# Reading a nanobody interface with NrdH-redoxin

Our target was NrdH-redoxin from Candidatus Saccharibacteria: MSEDNTANHQDAKVTVYSTSWCAFCHTEMEWLKKLGIDFVAKDIEADPSAKEELLSKNGGNFQGVPVTDVCGEVILGFDRPKLQDALKKNGLMSE

The starting nanobody, numbered sequentially along its chain, was: QVQLQESGGGLVQPGGSLRLSCAASGFTVRSAFMSWVRQAPGEGREWVSSIPADGDDTYYADSVKGRFTIARDNVKNTLYLLMDSLKSDDTAVYYCAREDSEDFFPISVYWGQGTQVTVSS

Computed backbone of the complex, before any changes:
């Protein structure tokens, strides 16, 4: 018996907060796809609860998108070195 | 002063091809994060493709992957979008954009005036 597959999408280890037109956001997400990293994208303009969720993770501060949560570590902006380090530390990416 | 001028749009049949051009002035396309964004009738803007500064990595929306190619010509200081296998869903105004950033966040976007692509079924 397999676990509920929808739980993997709801409990994804990587979440990217974005908007539909944000080029930095979508470039990050495609870069993650090229690396084989599963993630959930949340559009903060289309879903007000996603914006509230983002604010709760960044201490009520909003500086823009993208913002990426890697297993609880919040990374601001499309910062490839920090993203790679977080992915490696959490066993989602090999050294 | 940054200026972007798109051209190359038009009316094509499904399965057809177009090459969009974006002539840039006031900056060097090689050193900029460049993108294409489109807006279909009655819809919001949608990211299509990006080419980051000083690199050859390219990125595409799932809806265009395998059909569109972003490229730049540093001699002509021009960004291109080569579009193959066009479908009616590709009908939109296409905008060339330069993304300025600070601390890995976009801070401003410079847009062209757009070029219309119409794919008639």
């Amino acid at each position: 018996m397999s676990e509920d597959n929808t739980a993997n999408h709801q409990d994804a280890k990587v979440t990217v907060y974005s908007t539909s037109w944000c080029a930095f956001c979508h470039t990050e997400m495609e870069w993650l796809k090229k690396l084989g990293i599963d993630f959930v994208a949340k559009d903060i303009e289309a879903d007000p609860s996603a914006k509230e969720e983002l604010l709760s993770k960044n201490g009520g501060n909003f500086q823009g998108v993208p913002v990426t949560d890697v297993c609880g570590e919040v990374i601001l902006g499309f910062d490839r070195p920090k993203l790679q380090d977080a992915l490696k530390k959490n066993g989602l990416m090999s050294e | 002063q940054v200026q972007l001028q798109e051209s190359g749009g038009g009316l094509v049949q499904p399965g057809g091809s177009l090459r969009l051009s974006c002539a840039a002035s006031g900056f060097t396309v090689r050193s900029a994060f460049m993108s294409w964004v489109r807006q279909a009738p009655g819809e919001g803007r949608e990211w299509v493709s990006s080419i980051p500064a000083d690199g050859d990595d390219t990125y595409y929306a799932d809806s265009v992957k395998g059909r569109f190619t972003i490229a730049r010509d540093n001699v002509k200081n021009t960004l291109y979008l080569l579009m193959d296998s066009l479908k009616s869903d590709d009908t939109a105004v296409y905008y060339c954009a330069r993304e300025d950033s600070e601390d890995f966040f976009p801070i401003s976007v410079y847009w062209g005036q757009g070029t219309q692509v119409t794919v008639s079924s």

However plausible they look, all the structures and binding effects here were computed, not measured.

## Round 1: Ser35→Glu

We began in the binder's CDR1 with Ser35→Glu, which ranked higher than the start. Serine had only grazed the target's Ala23, whereas the longer glutamate packed against it, so reach may have mattered. Elsewhere, binder Phe105 gained contact with target Val67, and binder Glu99 let go of Ala23. This variant became the template, the best design so far and the base for further mutations.

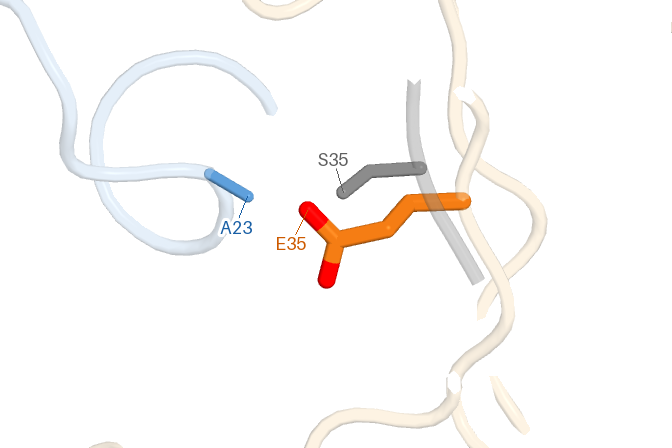
Ser35→Glu beside target Ala23, with the old side chain gray, the new one orange and the target blue. Dashes in these pictures mark polar contacts in a single prediction; the discussion ignores those that don't recur across predictions.

## Round 2: Glu99→Trp

In CDR3, Glu99→Trp lowered the predicted affinity. Glutamate had rested against target Phe24; tryptophan kept that contact and reached target Trp21 too. However, the template's hydrogen bond from binder Tyr59 to target Arg80 disappeared, perhaps outweighing the added aromatic packing. The template kept Glu99.

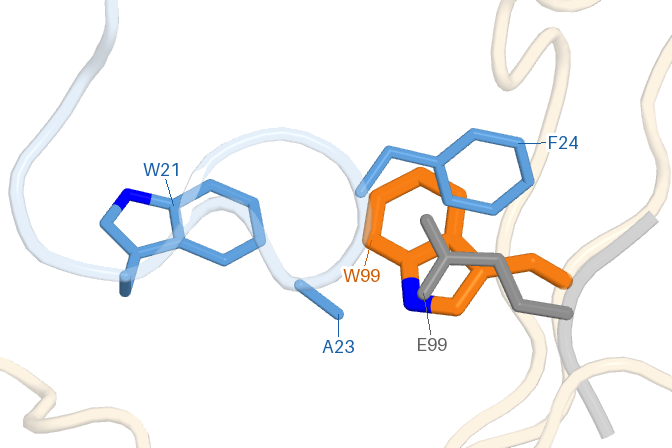
Glu99→Trp with target Trp21, Ala23 and Phe24.

## Round 3: Pro52→Glu

Pro52→Glu, in CDR2, was inferior by the score and was set aside. Proline had brushed target Thr27 and Arg80, and glutamate formed a salt bridge with that arginine. Binder Trp47 also gained a backbone hydrogen bond to target Ser20. But consider what went: Arg80 lost its bonds to binder Asp57 and Tyr59, and binder Phe105 left target Val67. The new bridge apparently came as an exchange of partners.

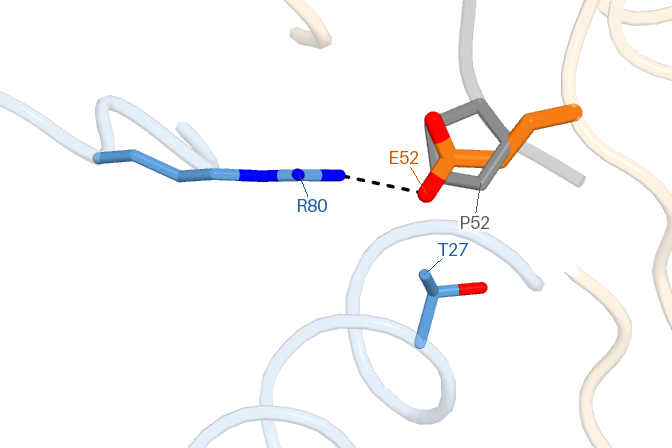
Pro52→Glu near target Thr27 and Arg80.

## Round 4: Phe33→Leu, Asp57→Gly and Phe104→His

With Phe33→Leu, Asp57→Gly and Phe104→His, one in each CDR, the design ranked far lower. The smaller Leu33 held target Phe24 but lost Ala23 and Thr27. Gly57 had no side chain to pair with target Arg80. His104 gave up both the packing along target Gly77, Phe78 and Asp79 and a backbone hydrogen bond to Phe78. We could not divide the cost among these mutations, and none was kept.

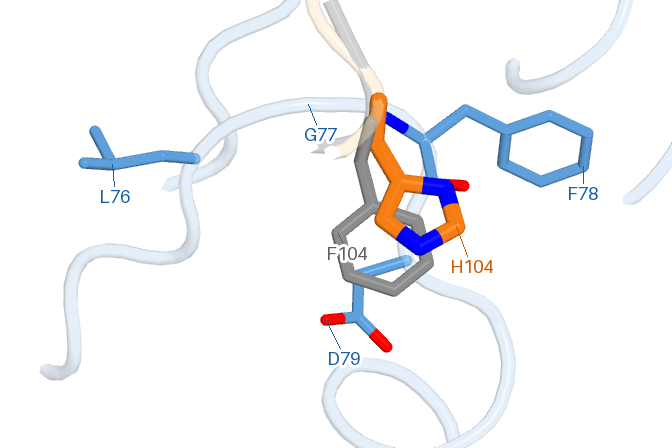
Phe104→His alongside target Leu76, Gly77, Phe78 and Asp79.

## Round 5: Asp57→Asn

Predicted affinity was lower with Asp57→Asn in CDR2. Asparagine resembles aspartate in shape but has no charge, and the salt bridge to target Arg80 vanished, along with binder Tyr59's hydrogen bond to it. That suggested the arginine favored an acidic partner. Asp57 stayed.

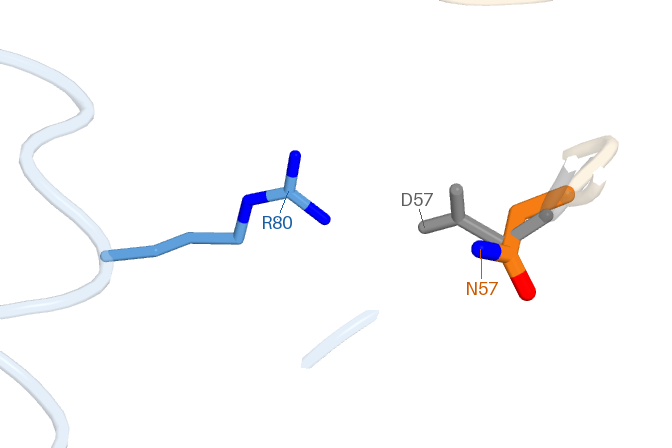
Asp57→Asn and the target's Arg80.

## Round 6: Ser101→Arg

Back in CDR3, Ser101→Arg was far inferior by the score, leaving the template unchanged. Both side chains lay against target Phe24, and the only contact lost was between binder Phe105 and target Val67. A long, charged residue may have fitted poorly here, but the contacts did not explain so large a drop.

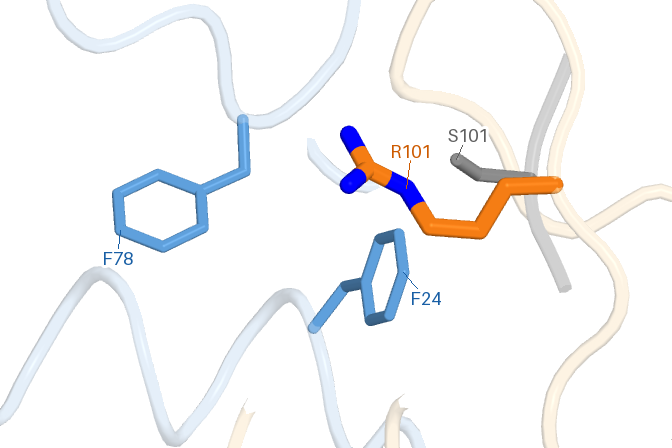
Ser101→Arg with target Phe24 and Phe78.

## Round 7: Glu35→Ser, Pro52→Glu and Glu99→Trp

Next came Glu35→Ser, Pro52→Glu and Glu99→Trp together, and the combination ranked higher, becoming the template. Ser35 again only skimmed target Ala23. Glu52 took over the salt bridge to target Arg80 from binder Asp57, with the same surrounding gains and losses as in round 3. Where Glu99 had met only Phe24, Trp99 spread across target Trp21, Cys22, Ala23 and Phe24.

Remember that Glu52 and Trp99 had each ranked lower with Glu35 present, and that tryptophan had then missed Cys22 and Ala23. Perhaps the small serine made room for the indole ring. No variant isolated that explanation, but the value of these mutations evidently depended on their company.

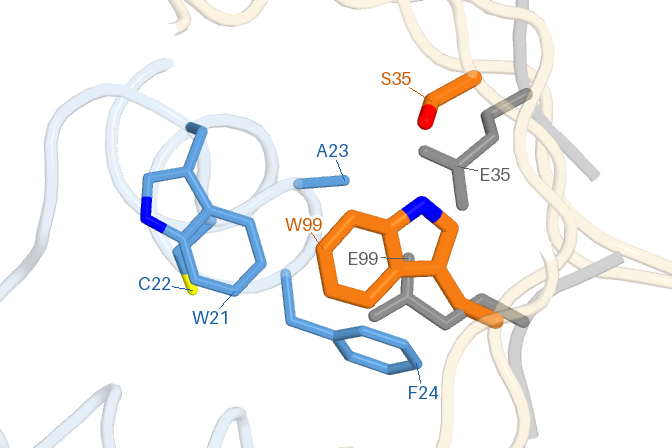
Glu99→Trp and Glu35→Ser beside target Trp21, Cys22, Ala23 and Phe24.

## Round 8: Glu102→Val

Glu102→Val in CDR3 gave a higher predicted affinity and joined the template. Neither residue made lasting contact with the target. Nearby, binder Pro106 picked up target Pro66, while binder Phe104 lost target Gly77. Any benefit was presumably indirect: removing a charge or adding a branched side chain may have altered how the loop settled.

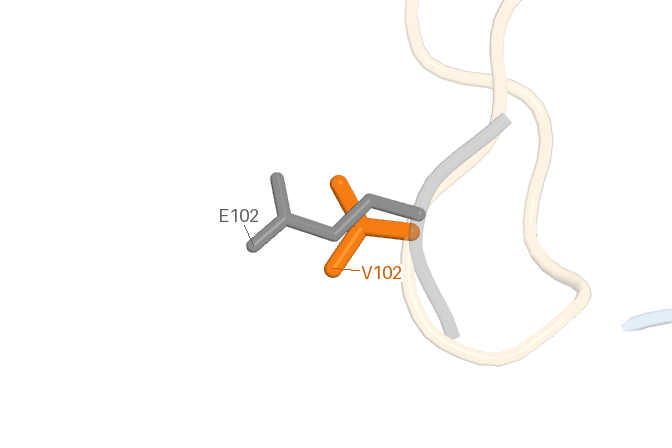
Glu102→Val, with no target residue near enough to be drawn.

## Round 9: Thr58→Tyr, Trp99→Met and Pro106→Trp

Combining Thr58→Tyr in CDR2 with Trp99→Met and Pro106→Trp in CDR3 produced a design that ranked far lower. Position 58 lost its backbone hydrogen bond to target Lys34. Methionine, narrower than tryptophan, retained target Ala23 and Phe24 but not Trp21 or Cys22. Trp106 met target Phe62 and Gly64 in place of proline's Phe24, Val65 and Pro66. Even the unmutated binder Phe104 came away from target Phe78, suggesting that CDR3 had shifted. All three mutations were dropped.

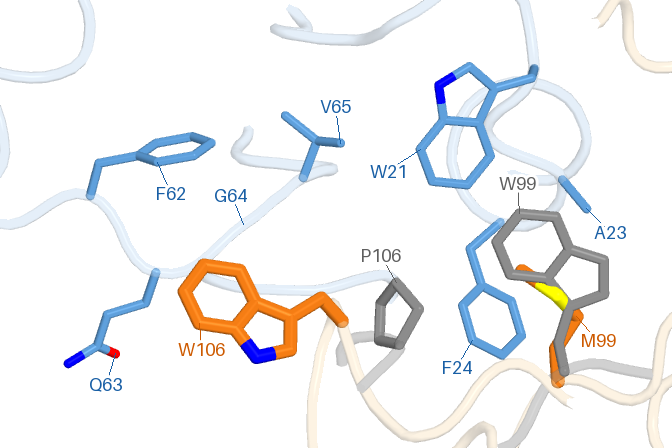
Pro106→Trp and Trp99→Met with target residues including Trp21, Phe24, Phe62 and Gly64.

## Round 10: Pro106→Met

On its own, Pro106→Met was far inferior by the score. Proline had nestled against target Phe24, Val65 and Pro66; methionine merely grazed Gln63 and Val65. The losses spread, as binder Thr58, Tyr59 and Phe105 parted from target Lys34, Trp31 and Val65, respectively. Proline's ring restricts the backbone, so it plausibly shaped CDR3 as well as supplying a compact nonpolar surface. It remained in the template.

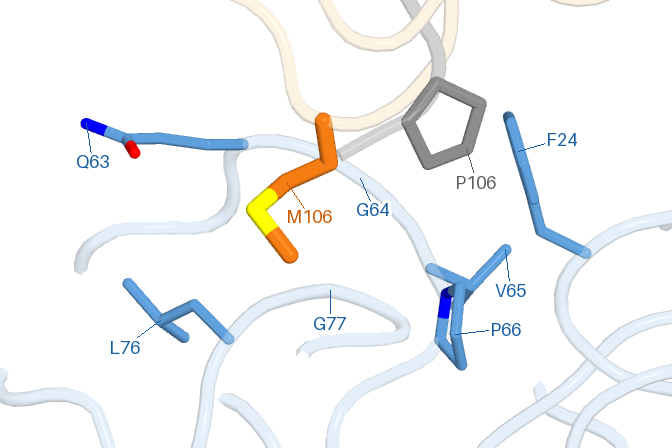
Pro106→Met among target residues including Phe24, Gln63, Val65 and Pro66.

## Round 11: Trp99→Glu, Ser101→Glu and Phe104→Ser

The CDR3 mutations Trp99→Glu, Ser101→Glu and Phe104→Ser left predicted affinity much lower and were discarded. Glu99 hydrogen-bonded to the backbone of target Ala23 but lost Trp21 and Cys22. Glu101 scarcely met target Phe24, and Ser104 had no stable partner. Binder Val102 and Ile107 now lay against Phe24, while binder Pro106 left both it and Pro66. Trading aromatic rings for polar groups while adding charge probably suited this largely nonpolar patch poorly.

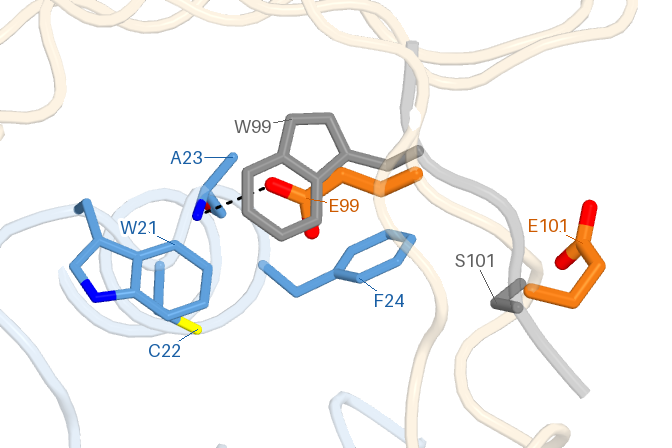
Trp99→Glu and Ser101→Glu by target Trp21, Cys22, Ala23 and Phe24.

## Round 12: Ser101→Thr

Ser101→Thr added a methyl group to CDR3, and the design ranked far lower. Threonine sat against target Phe24 just as serine had, so the contacts offered no explanation. Taken with the arginine result, this hinted at little tolerance for anything larger than serine, which was retained.

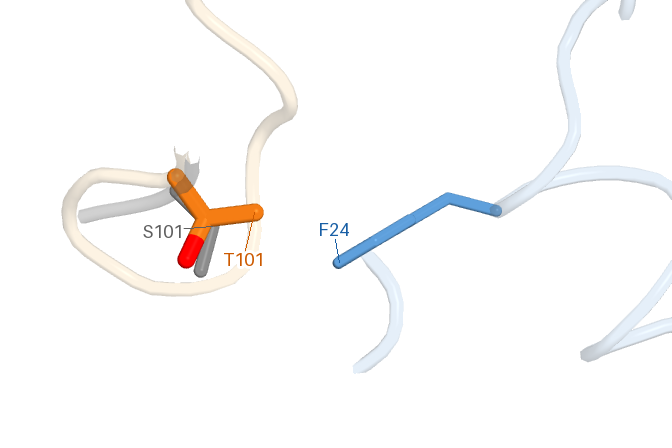
Ser101→Thr next to target Phe24.

## Round 13: Phe105→Ile

With Phe105→Ile in CDR3, predicted affinity was about the same. The phenyl ring had covered target Gln63, Gly64, Val65, Leu76 and Gly77, whereas isoleucine reached only Leu76. Notice how much contact went at no clear cost: being close to the target need not mean contributing much. The template kept Phe105.

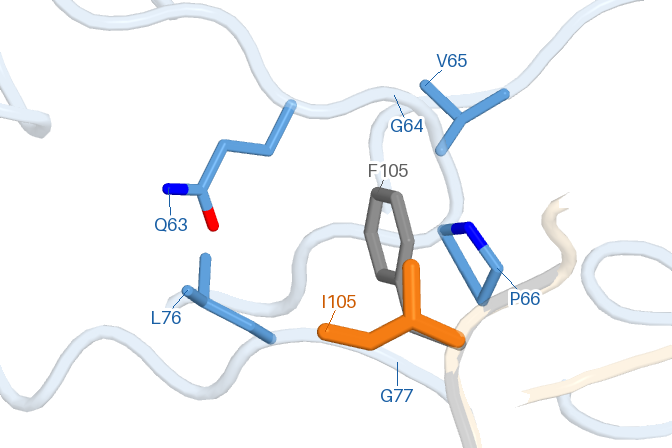
Phe105→Ile with target Gln63 through Pro66, Leu76 and Gly77.

## Round 14: Ser35→Phe

Ser35→Phe in CDR1 proved far inferior by the score. The ring pressed against target Ala23, which serine had hardly reached, and binder Phe104 regained target Gly77. Yet binder Phe105 lost target Val65, and binder Pro106 lost target Phe24 and Pro66. With Trp99 already against Ala23, more bulk there may have displaced CDR3. Ser35 stayed.

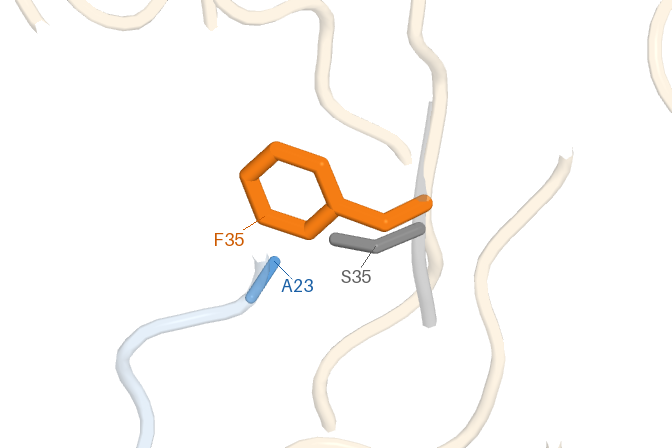
Ser35→Phe beside target Ala23.

## Round 15: Phe105→Leu

Phe105→Leu ranked about level with the template and did not replace it. Leucine preserved contact with target Gln63, Val65 and Gly77 but not Gly64 or Leu76, while binder Phe104 also picked up Gly77. Like isoleucine, it suggested that an aliphatic side chain could stand in for the ring at this CDR3 position.

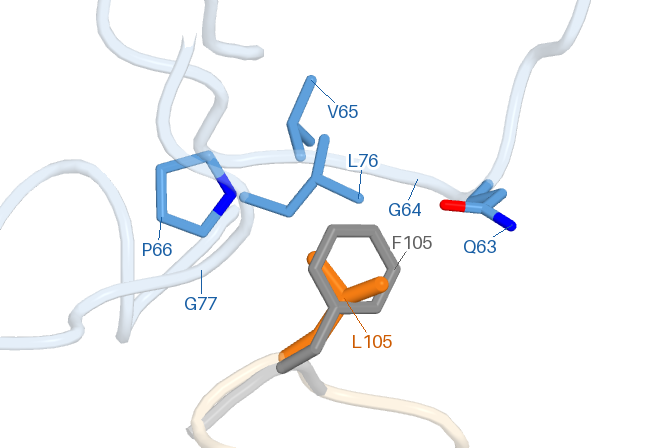
Phe105→Leu near target Gln63 through Pro66, Leu76 and Gly77.

## Round 16: Ser35→Asp, Ser50→Tyr and Ser101→Trp

A serine in each CDR changed with Ser35→Asp, Ser50→Tyr and Ser101→Trp, and predicted affinity was far lower. In the template, Ser35 lay at the edge of target Ala23, Ser50 hydrogen-bonded to target Thr27, and Ser101 touched target Phe24. The variant could not be placed reliably on the target, so we had no new contacts to interpret, and crowding remained a guess. The serines were kept.

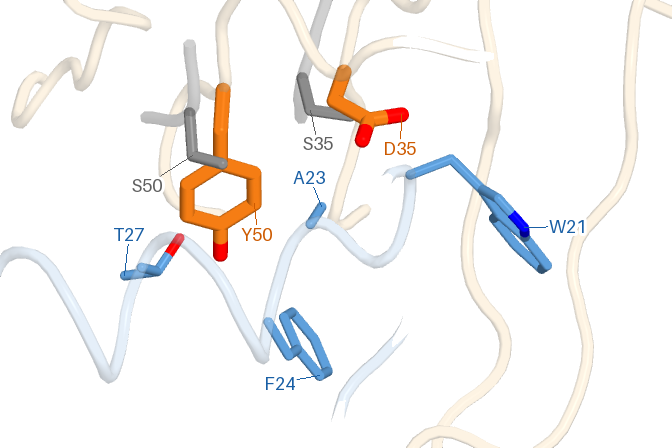
Ser50→Tyr and Ser35→Asp with target Trp21, Ala23, Phe24 and Thr27.

## Round 17: Phe104→Val

Phe104→Val in CDR3 ranked far lower and was not adopted. Phenylalanine had lain against target Phe78 and Asp79, with a backbone-to-backbone hydrogen bond to Phe78. Valine held none of this, and binder Pro106 slipped off target Phe24 and Pro66. Since valine has the same backbone groups, the large ring probably served to position the loop for that bond.

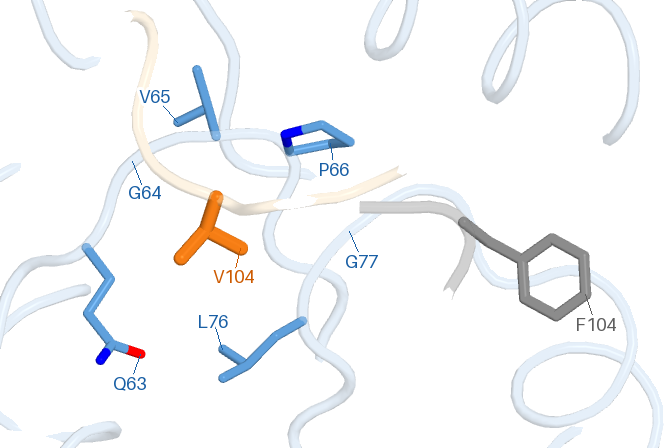
Phe104→Val, with the old binder laid onto the new pose, near target Gln63 through Pro66, Leu76 and Gly77.

## The resulting design: Pro52→Glu, Glu99→Trp and Glu102→Val

The best design overall was the template from round 8. It carried Pro52→Glu, Glu99→Trp and Glu102→Val, ranked far higher than the start, and had a confidently predicted interface.

Its sequence was: QVQLQESGGGLVQPGGSLRLSCAASGFTVRSAFMSWVRQAPGEGREWVSSIEADGDDTYYADSVKGRFTIARDNVKNTLYLLMDSLKSDDTAVYYCARWDSVDFFPISVYWGQGTQVTVSS

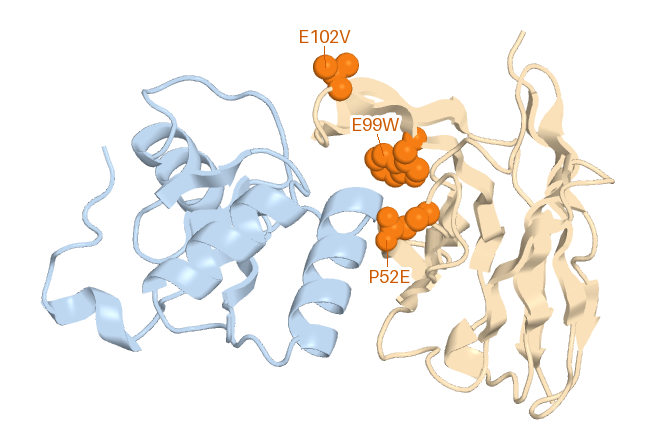
The final complex, with the target pale blue, the binder pale orange and side chains that differ from the start as orange spheres.

So what did this target want from a binder? The predictions favored broad aromatic packing over its stretch from Trp21 to Phe24, supplied by binder Trp99 and Phe33, with small serines at 35 and 101. They favored phenylalanine at binder position 104, against target Phe78, and proline at 106, against target Phe24, Val65 and Pro66. Position 105 accepted each hydrophobic residue tried, and valine was preferred to glutamate at 102.

Among polar contacts, they favored an acidic partner for target Arg80, ultimately binder Glu52. Binder Ser50 and the Thr58 backbone hydrogen-bonded to target Thr27 and Lys34, and binder Tyr59 lay along the same helix. The framework took part too, though it was never varied: Arg45, Trp47 and Trp111 surrounded target Trp21, while Asp62 and Lys65 paired with target Lys33 and Glu30.

The predictions argued against enlarging Ser101, replacing Phe104 or Pro106, leaving target Arg80 without a countercharge, and putting bulk at position 35 alongside Trp99. They also favored judging mutations in combination, because some that ranked lower singly belonged to the best design.